# Tuning a minibinder against a Rieske domain, swap by swap

The starting design was an 86-residue helical minibinder, modelled with its second and third helices lying against a Rieske domain-containing protein from Chloroflexota.

Target sequence: MSATKVWVRICALEELPVGRAVNVHINNQRLVIGRCGERAYVTQGYCTHMLYALKDAKIADCTITCNLHGAQFDLRDGSVQAWVTPITDEIRERKPLRVYETEVRDGIVYLAWNAESAEKVRVRLS

Starting binder: GPYTEEDLEKEVEQLKEILEEYGLDTEEMEEKLEAYREDMKELIRYHPKAIEAYKENLKEMLEDILGDEEGGEEALEELFKVIDSN

Modelled complex:
Amino acid sequence: MSATKVWVRICALEELPVGRAVNVHINNQRLVIGRCGERAYVTQGYCTHMLYALKDAKIADCTITCNLHGAQFDLRDGSVQAWVTPITDEIRERKPLRVYETEVRDGIVYLAWNAESAEKVRVRLS
Amino acid sequence: GPYTEEDLEKEVEQLKEILEEYGLDTEEMEEKLEAYREDMKELIRYHPKAIEAYKENLKEMLEDILGDEEGGEEALEELFKVIDSN
Repeated sequence: MSATKVWVRICALEELPVGRAVNVHINNQRLVIGRCGERAYVTQGYCTHMLYALKDAKIADCTITCNLHGAQFDLRDGSVQAWVTPITDEIRERKPLRVYETEVRDGIVYLAWNAESAEKVRVRLS
Repeated sequence: GPYTEEDLEKEVEQLKEILEEYGLDTEEMEEKLEAYREDMKELIRYHPKAIEAYKENLKEMLEDILGDEEGGEEALEELFKVIDSN
């Protein structure tokens, strides 16, 4: 494999709404991006409680809240901050969100990704 | 009538049949359908008002996986008909 770490341009930091997660497709993989202060964080696009998209999830104090059952995660490291109590007799395992490496350079958010080159990575925000 | 676990099992079997016909029944797809089944069982029992939103979530996930695959658009049309008919 000729894939290596490349830096993929996502968007200007100022384009990101405060308090709401935005959907990001990297090629066909669904992720979410959220602004917290002068930083942007990228995580897996689905909640770990259920396979439910985190698009448009509320962000407060760097914490993202899933719209389905209200599980909460720290955007900075993916750690579970609040978990849903299962109604069933089965307990769903608390799992952190996978978090991806980002940098802000001159007001532009870049995502670290494994690819042959940054030009071969498609980016779509929604 | 209300959406039941029997409806869910029938739906999942129909989805699997379509995927097999198109050669799109990959390990990744099987894992996603199993997650859908388990999540939906909980929603049916305890949060039935969320079922419609979760079905729309499934459609988006299927588009992500199949949108660029050979035969994927045709498969998606059939898969969506099944999801929408239940």

On binder helix 2, Asp39, Glu42 and Leu43 surrounded target Met50, and the two acidic residues paired with target Arg92. On helix 3, Asn57 hydrogen-bonded to the backbone of target Leu51 and Ala53, while Glu60 and Asp64 formed salt bridges with target Arg30.

Every structure and outcome here came from computation, so these are plausible guesses rather than measurements. Each mutant was built on the running best and compared with it.

## 1. E38D

E38D seemed not to matter for predicted binding. Binder Glu38 had a backbone-mediated hydrogen bond with target Arg92, which the shorter aspartate only grazed. That bond was apparently dispensable, and the starting design stayed.

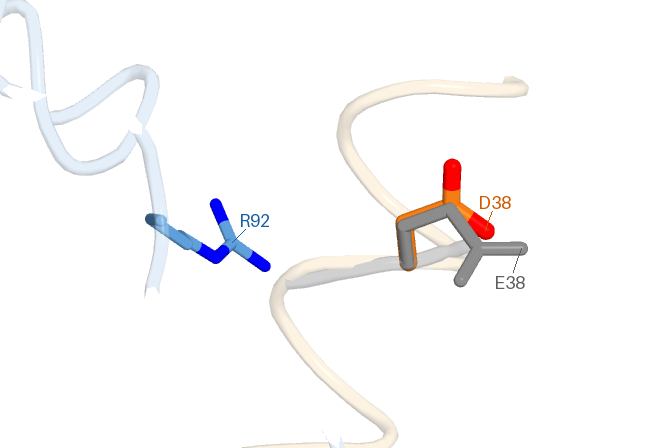
E38D beside target Arg92, with the old side chain in gray, the new one in orange and the target in blue. In every panel, a dashed line is a polar contact in that particular model; a bond that most other predictions lack is treated as absent in the text.

## 2. D39N/G67E

D39N/G67E appeared favorable to modelled binding and became the running best. Asn39 traded aspartate's salt bridge with target Arg92 for a hydrogen bond, and its backbone partner shifted from target Leu51 to Met50. Glu67 brushed target Arg124, where glycine had made no lasting contact. Binder Tyr54 also gained a bond to the target's Met50 backbone. Neither swap could be credited alone.

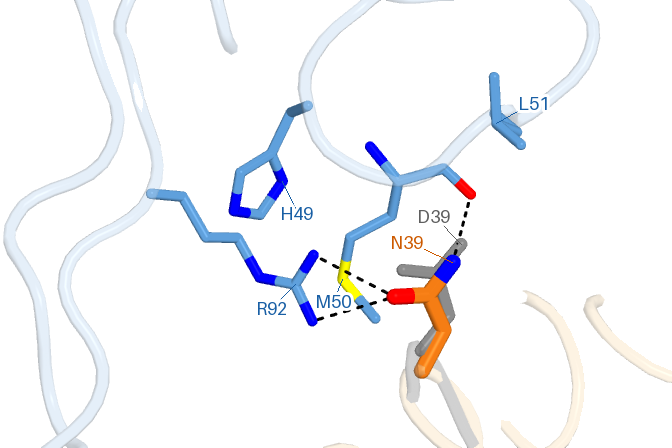
D39N with target His49, Met50, Leu51 and Arg92.

## 3. E42I

The predicted outcome of E42I was a gain in binding, and it was carried forward. Isoleucine gave up glutamate's salt bridge with target Arg92 and its contact with Thr88, but still leaned against Met50. A hydrophobic neighbor probably suited that methionine better than a charged one.

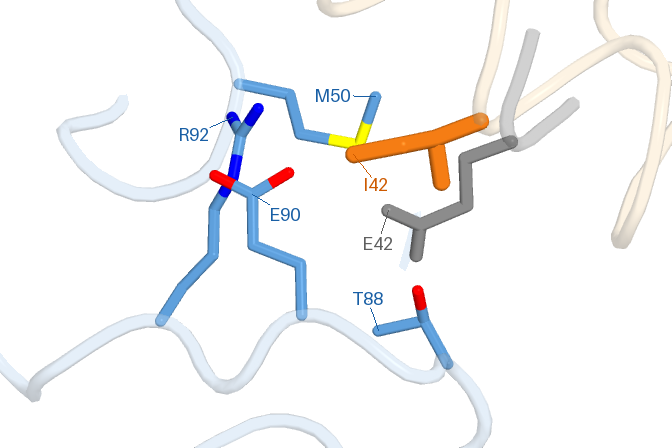
E42I with target Met50, Thr88, Glu90 and Arg92.

## 4. A50E

In silico, the A50E mutant's affinity declined relative to the running best. Binder Ala50 had only skimmed target Leu68. Glutamate pressed against Leu68 and hydrogen-bonded to target His69, but binder His47 lost its own bond to that histidine. The newcomer may have displaced a better partner.

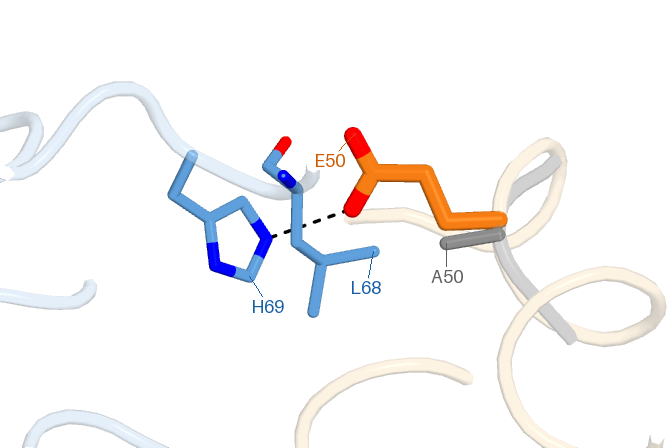
A50E with target Leu68 and His69.

## 5. L43A/M61K

The bottom line on L43A/M61K was much poorer predicted binding. Binder Leu43 had rested against target Met50, and binder Met61 now lay against target Tyr46. The mutant could not be placed reliably. Shrinking one hydrophobic side chain and charging the other could each have done harm.

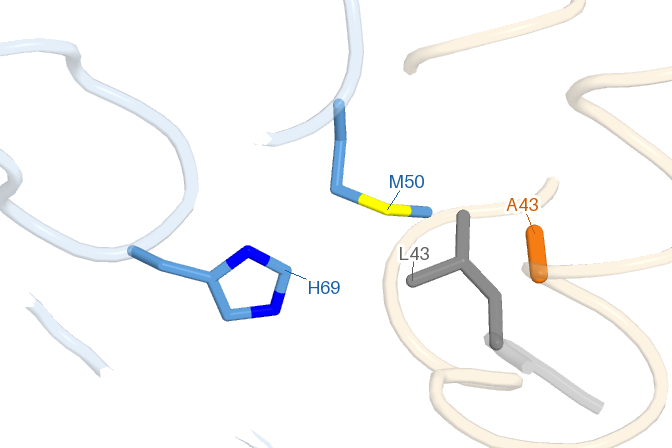
L43A with target Met50 and His69.

## 6. G1S

With G1S in place, the binder matched the running best in computed binding. Neither residue held on to the target from this spot at the chain's tip, and glycine stayed.

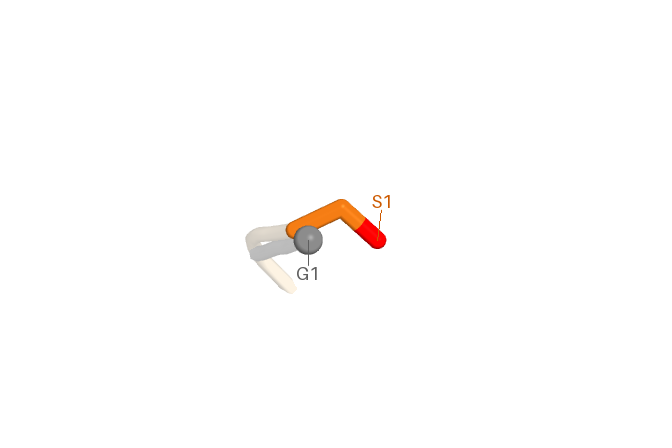
G1S, with no target residue near enough to draw.

## 7. N57L/E67R

N57L/E67R seemed to hurt predicted binding badly, leaving no trustworthy pose. Leucine's side chain could not replace the hydrogen bonds from binder Asn57 to the backbone of target Leu51 and Ala53. Binder Glu67 had by now settled into a salt bridge with target Arg124, which an arginine would be expected to repel. Either change might explain the drop.

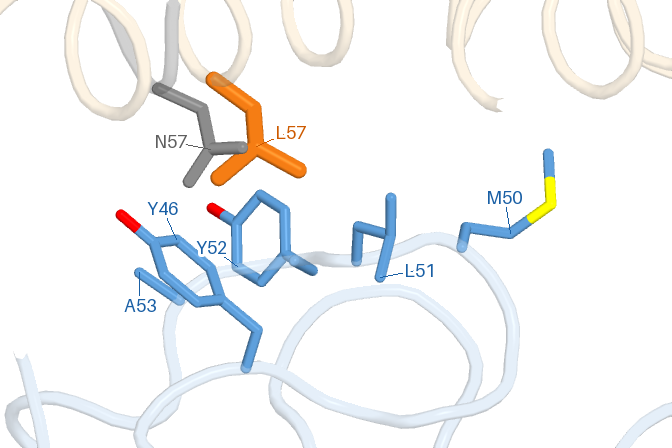
N57L with target Tyr46, Met50, Leu51, Tyr52 and Ala53.

## 8. M61F/D64E

M61F/D64E appeared strongly unfavorable to modelled binding. Phe61 made only glancing contact with target Arg30 and Tyr46. Binder Asp64 had bonded to target His25, Tyr46 and Arg30, whereas the longer glutamate kept His25 but otherwise turned to Asn23 and Lys55. Together, the larger side chains may have pushed helix 3 out of position.

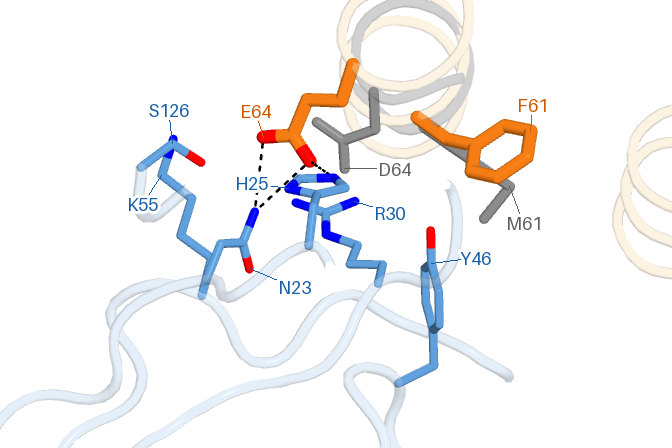
M61F/D64E, with the old binder overlaid on the new pose, near target Asn23, His25, Arg30, Tyr46 and Lys55.

## 9. L43F

The predicted outcome of L43F was a large loss of binding. Leucine had nestled against target Met50, but phenylalanine yielded no dependable pose. Being hydrophobic was evidently not enough, perhaps because the rigid ring did not fit.

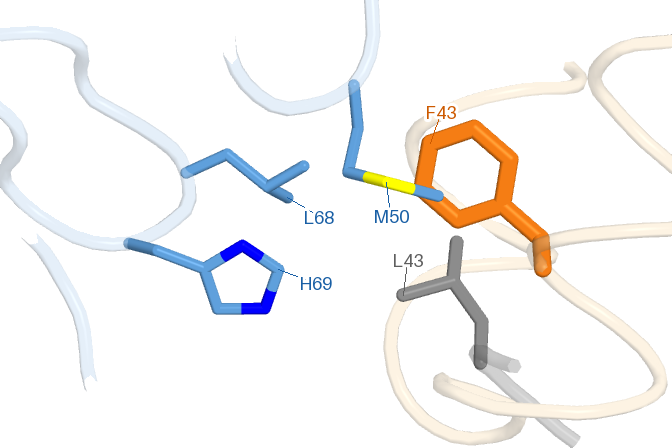
L43F with target Met50, Leu68 and His69.

## 10. R45Y/M61L

In silico, the R45Y/M61L mutant's affinity fell far below that of the running best. Tyr45 lost the salt bridge that binder Arg45 had made with target Asp89, while Leu61 still touched target Tyr46, as methionine had. The missing bridge was the visible change, though leucine's branched shape could also have mattered.

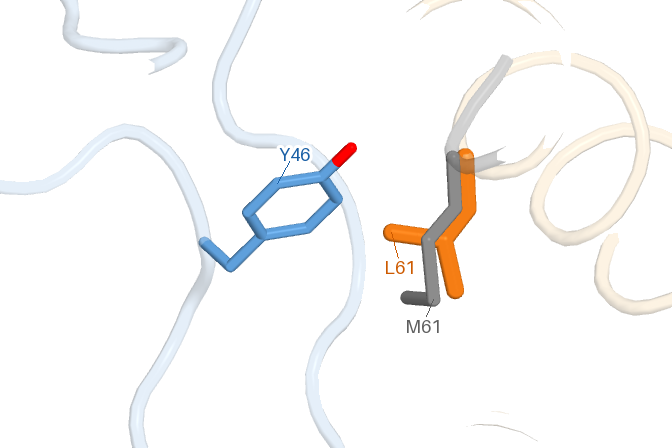
M61L beside target Tyr46.

## 11. L43N

The bottom line on L43N was sharply poorer predicted binding. Asparagine left target Met50 and hydrogen-bonded to target His69, while binder His47 lost its bond there. Taken with the phenylalanine result, this suggested that position 43 needed both leucine's shape and its nonpolar surface.

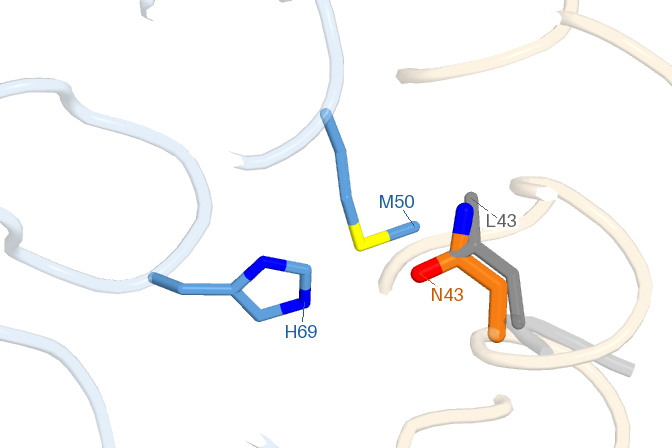
L43N with target Met50 and His69.

## 12. K16I/I42E

With K16I/I42E in place, the binder was predicted to underperform the running best by a wide margin, and its pose was uncertain. Restoring Glu42 undid the earlier gain beside target Met50. However, earlier designs had docked with that glutamate, so changing binder Lys16 may have contributed despite its lack of stable target contacts.

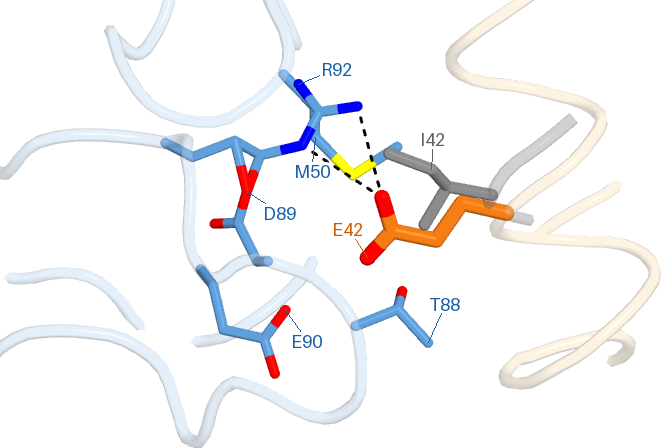
I42E with target Met50, Thr88, Asp89, Glu90 and Arg92.

## 13. N39W/N57V

N39W/N57V seemed very damaging to predicted binding, and no convincing pose emerged. Both binder asparagines had hydrogen-bonded to the target's backbone, Asn39 at Met50 and Asn57 at Leu51 and Ala53. Bulky tryptophan and nonpolar valine were unlikely to reproduce those bonds, though their separate effects remained unknown.

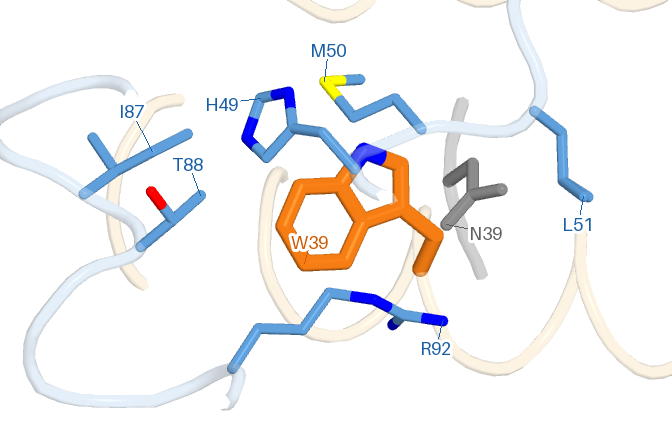
N39W with target His49, Met50, Leu51, Ile87, Thr88 and Arg92.

## 14. D25L/H47D

D25L/H47D appeared favorable to modelled binding and became the running best. Binder position 25 had no persistent target contact before or after. Asp47 kept the hydrogen bond to target His69 while shedding histidine's broader contact with it. A compact carboxylate may have been the better partner, but an indirect contribution from Leu25 could not be excluded.

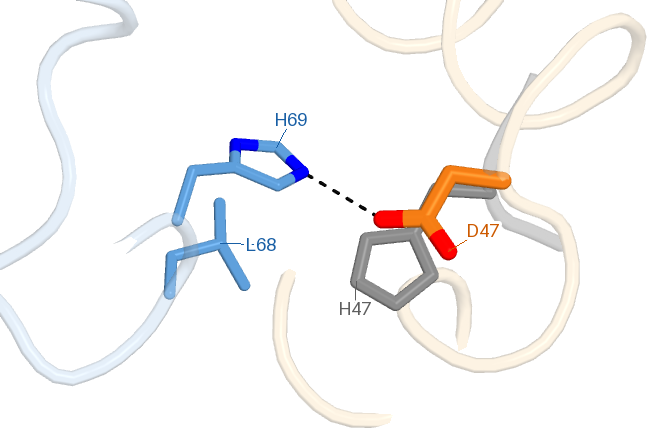
H47D with target Leu68 and His69.

## 15. I18V/E60Q

The predicted outcome of I18V/E60Q was a loss of binding. Binder position 18 stayed off the interface, while Gln60 replaced glutamate's salt bridge to target Arg30 with a hydrogen bond. Losing the charge was a plausible cause, although Val18 might have loosened the binder's fold.

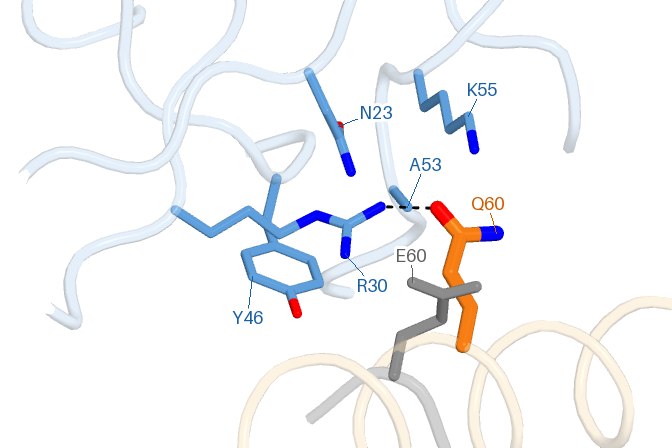
E60Q with target Asn23, Arg30, Tyr46, Ala53 and Lys55.

## 16. A50K

In silico, the A50K mutant's affinity was on par with the running best. Unlike alanine, lysine lay along target Leu68 and hydrogen-bonded to its backbone. Binder Tyr54 also reached Leu68, but binder Tyr46 lost touch with target Ile87. The changes may have cancelled out, and Ala50 stayed.

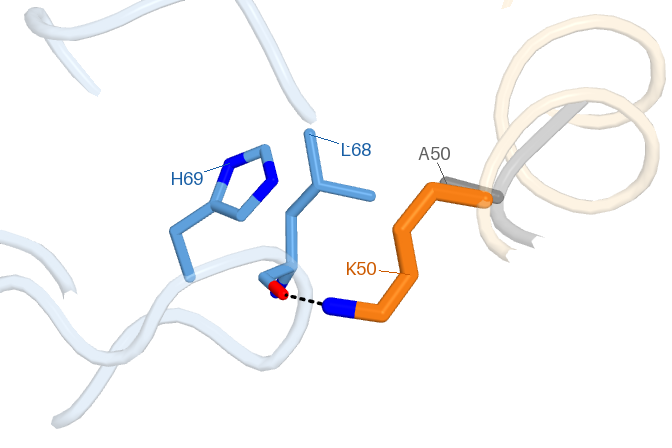
A50K with target Leu68 and His69.

## 17. D47Y/E67V

The bottom line on D47Y/E67V was far poorer predicted binding. Tyr47 rested against target His69 without aspartate's hydrogen bond. Val67 lost the salt bridge to target Arg124 and merely brushed Asn28. Both swaps removed an acidic side chain from a polar partner, so the cost could not be assigned to either.

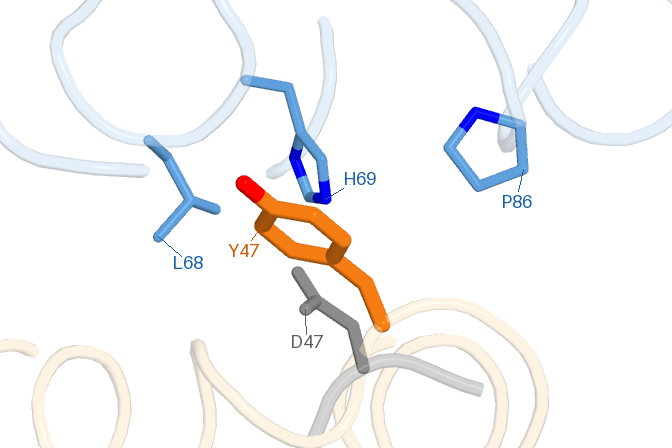
D47Y with target Leu68, His69 and Pro86.

## 18. M29V/A50K

With M29V/A50K in place, the binder matched the running best in computed binding, so neither swap was kept. Binder position 29 remained off the interface, and Lys50 again bonded to the backbone of target Leu68. As before, the added contacts brought no clear benefit.

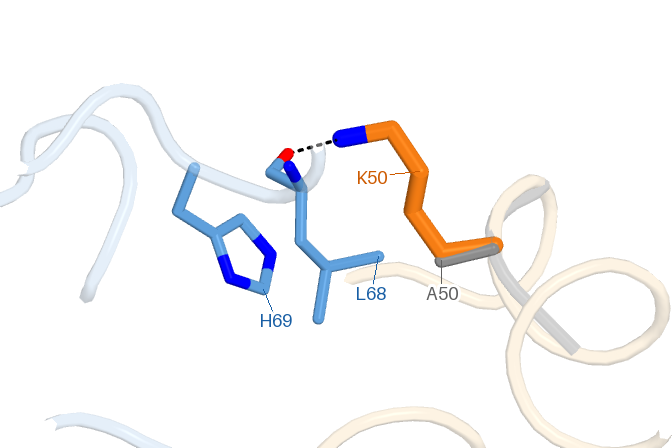
A50K, from the double mutant, with target Leu68 and His69.

## What this target wants

The best design was mutant 14, which carried D25L, D39N, E42I, H47D and G67E and was predicted to bind far better than the start.

Final binder: GPYTEEDLEKEVEQLKEILEEYGLLTEEMEEKLEAYRENMKILIRYDPKAIEAYKENLKEMLEDILEDEEGGEEALEELFKVIDSN

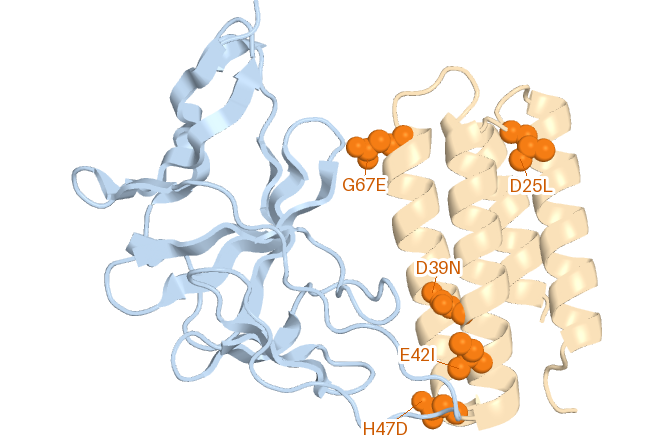
The final complex, with the target in pale blue, the binder in pale orange and the changed side chains as orange spheres.

The predictions favored aliphatic side chains around target Met50, namely isoleucine at binder position 42 and leucine at 43. Single swaps supported both choices, and position 43 tolerated neither an aromatic ring nor a polar amide. Nearby, binder Tyr46 covered target Ile87 and Thr88, and binder Tyr54 met target Tyr52.

Around that patch, the favored designs used small polar side chains: binder Asn39 and Asn57 for the target's backbone from Met50 to Ala53, and binder Asp47 for target His69. Acidic residues faced the target's arginines, with binder Glu60 and Asp64 at Arg30, Glu67 at Arg124 and Asp68 at Arg122. Binder Met61 and Arg45 also looked worth keeping. Much of this evidence came from paired swaps, so it was less certain for any one position.

The predictions argued against stripping those charges, putting hydrophobic residues in place of the asparagines, or adding a rival for target His69 at binder positions 43 or 50. Extra contacts alone did not improve modelled binding when they came at the expense of existing ones.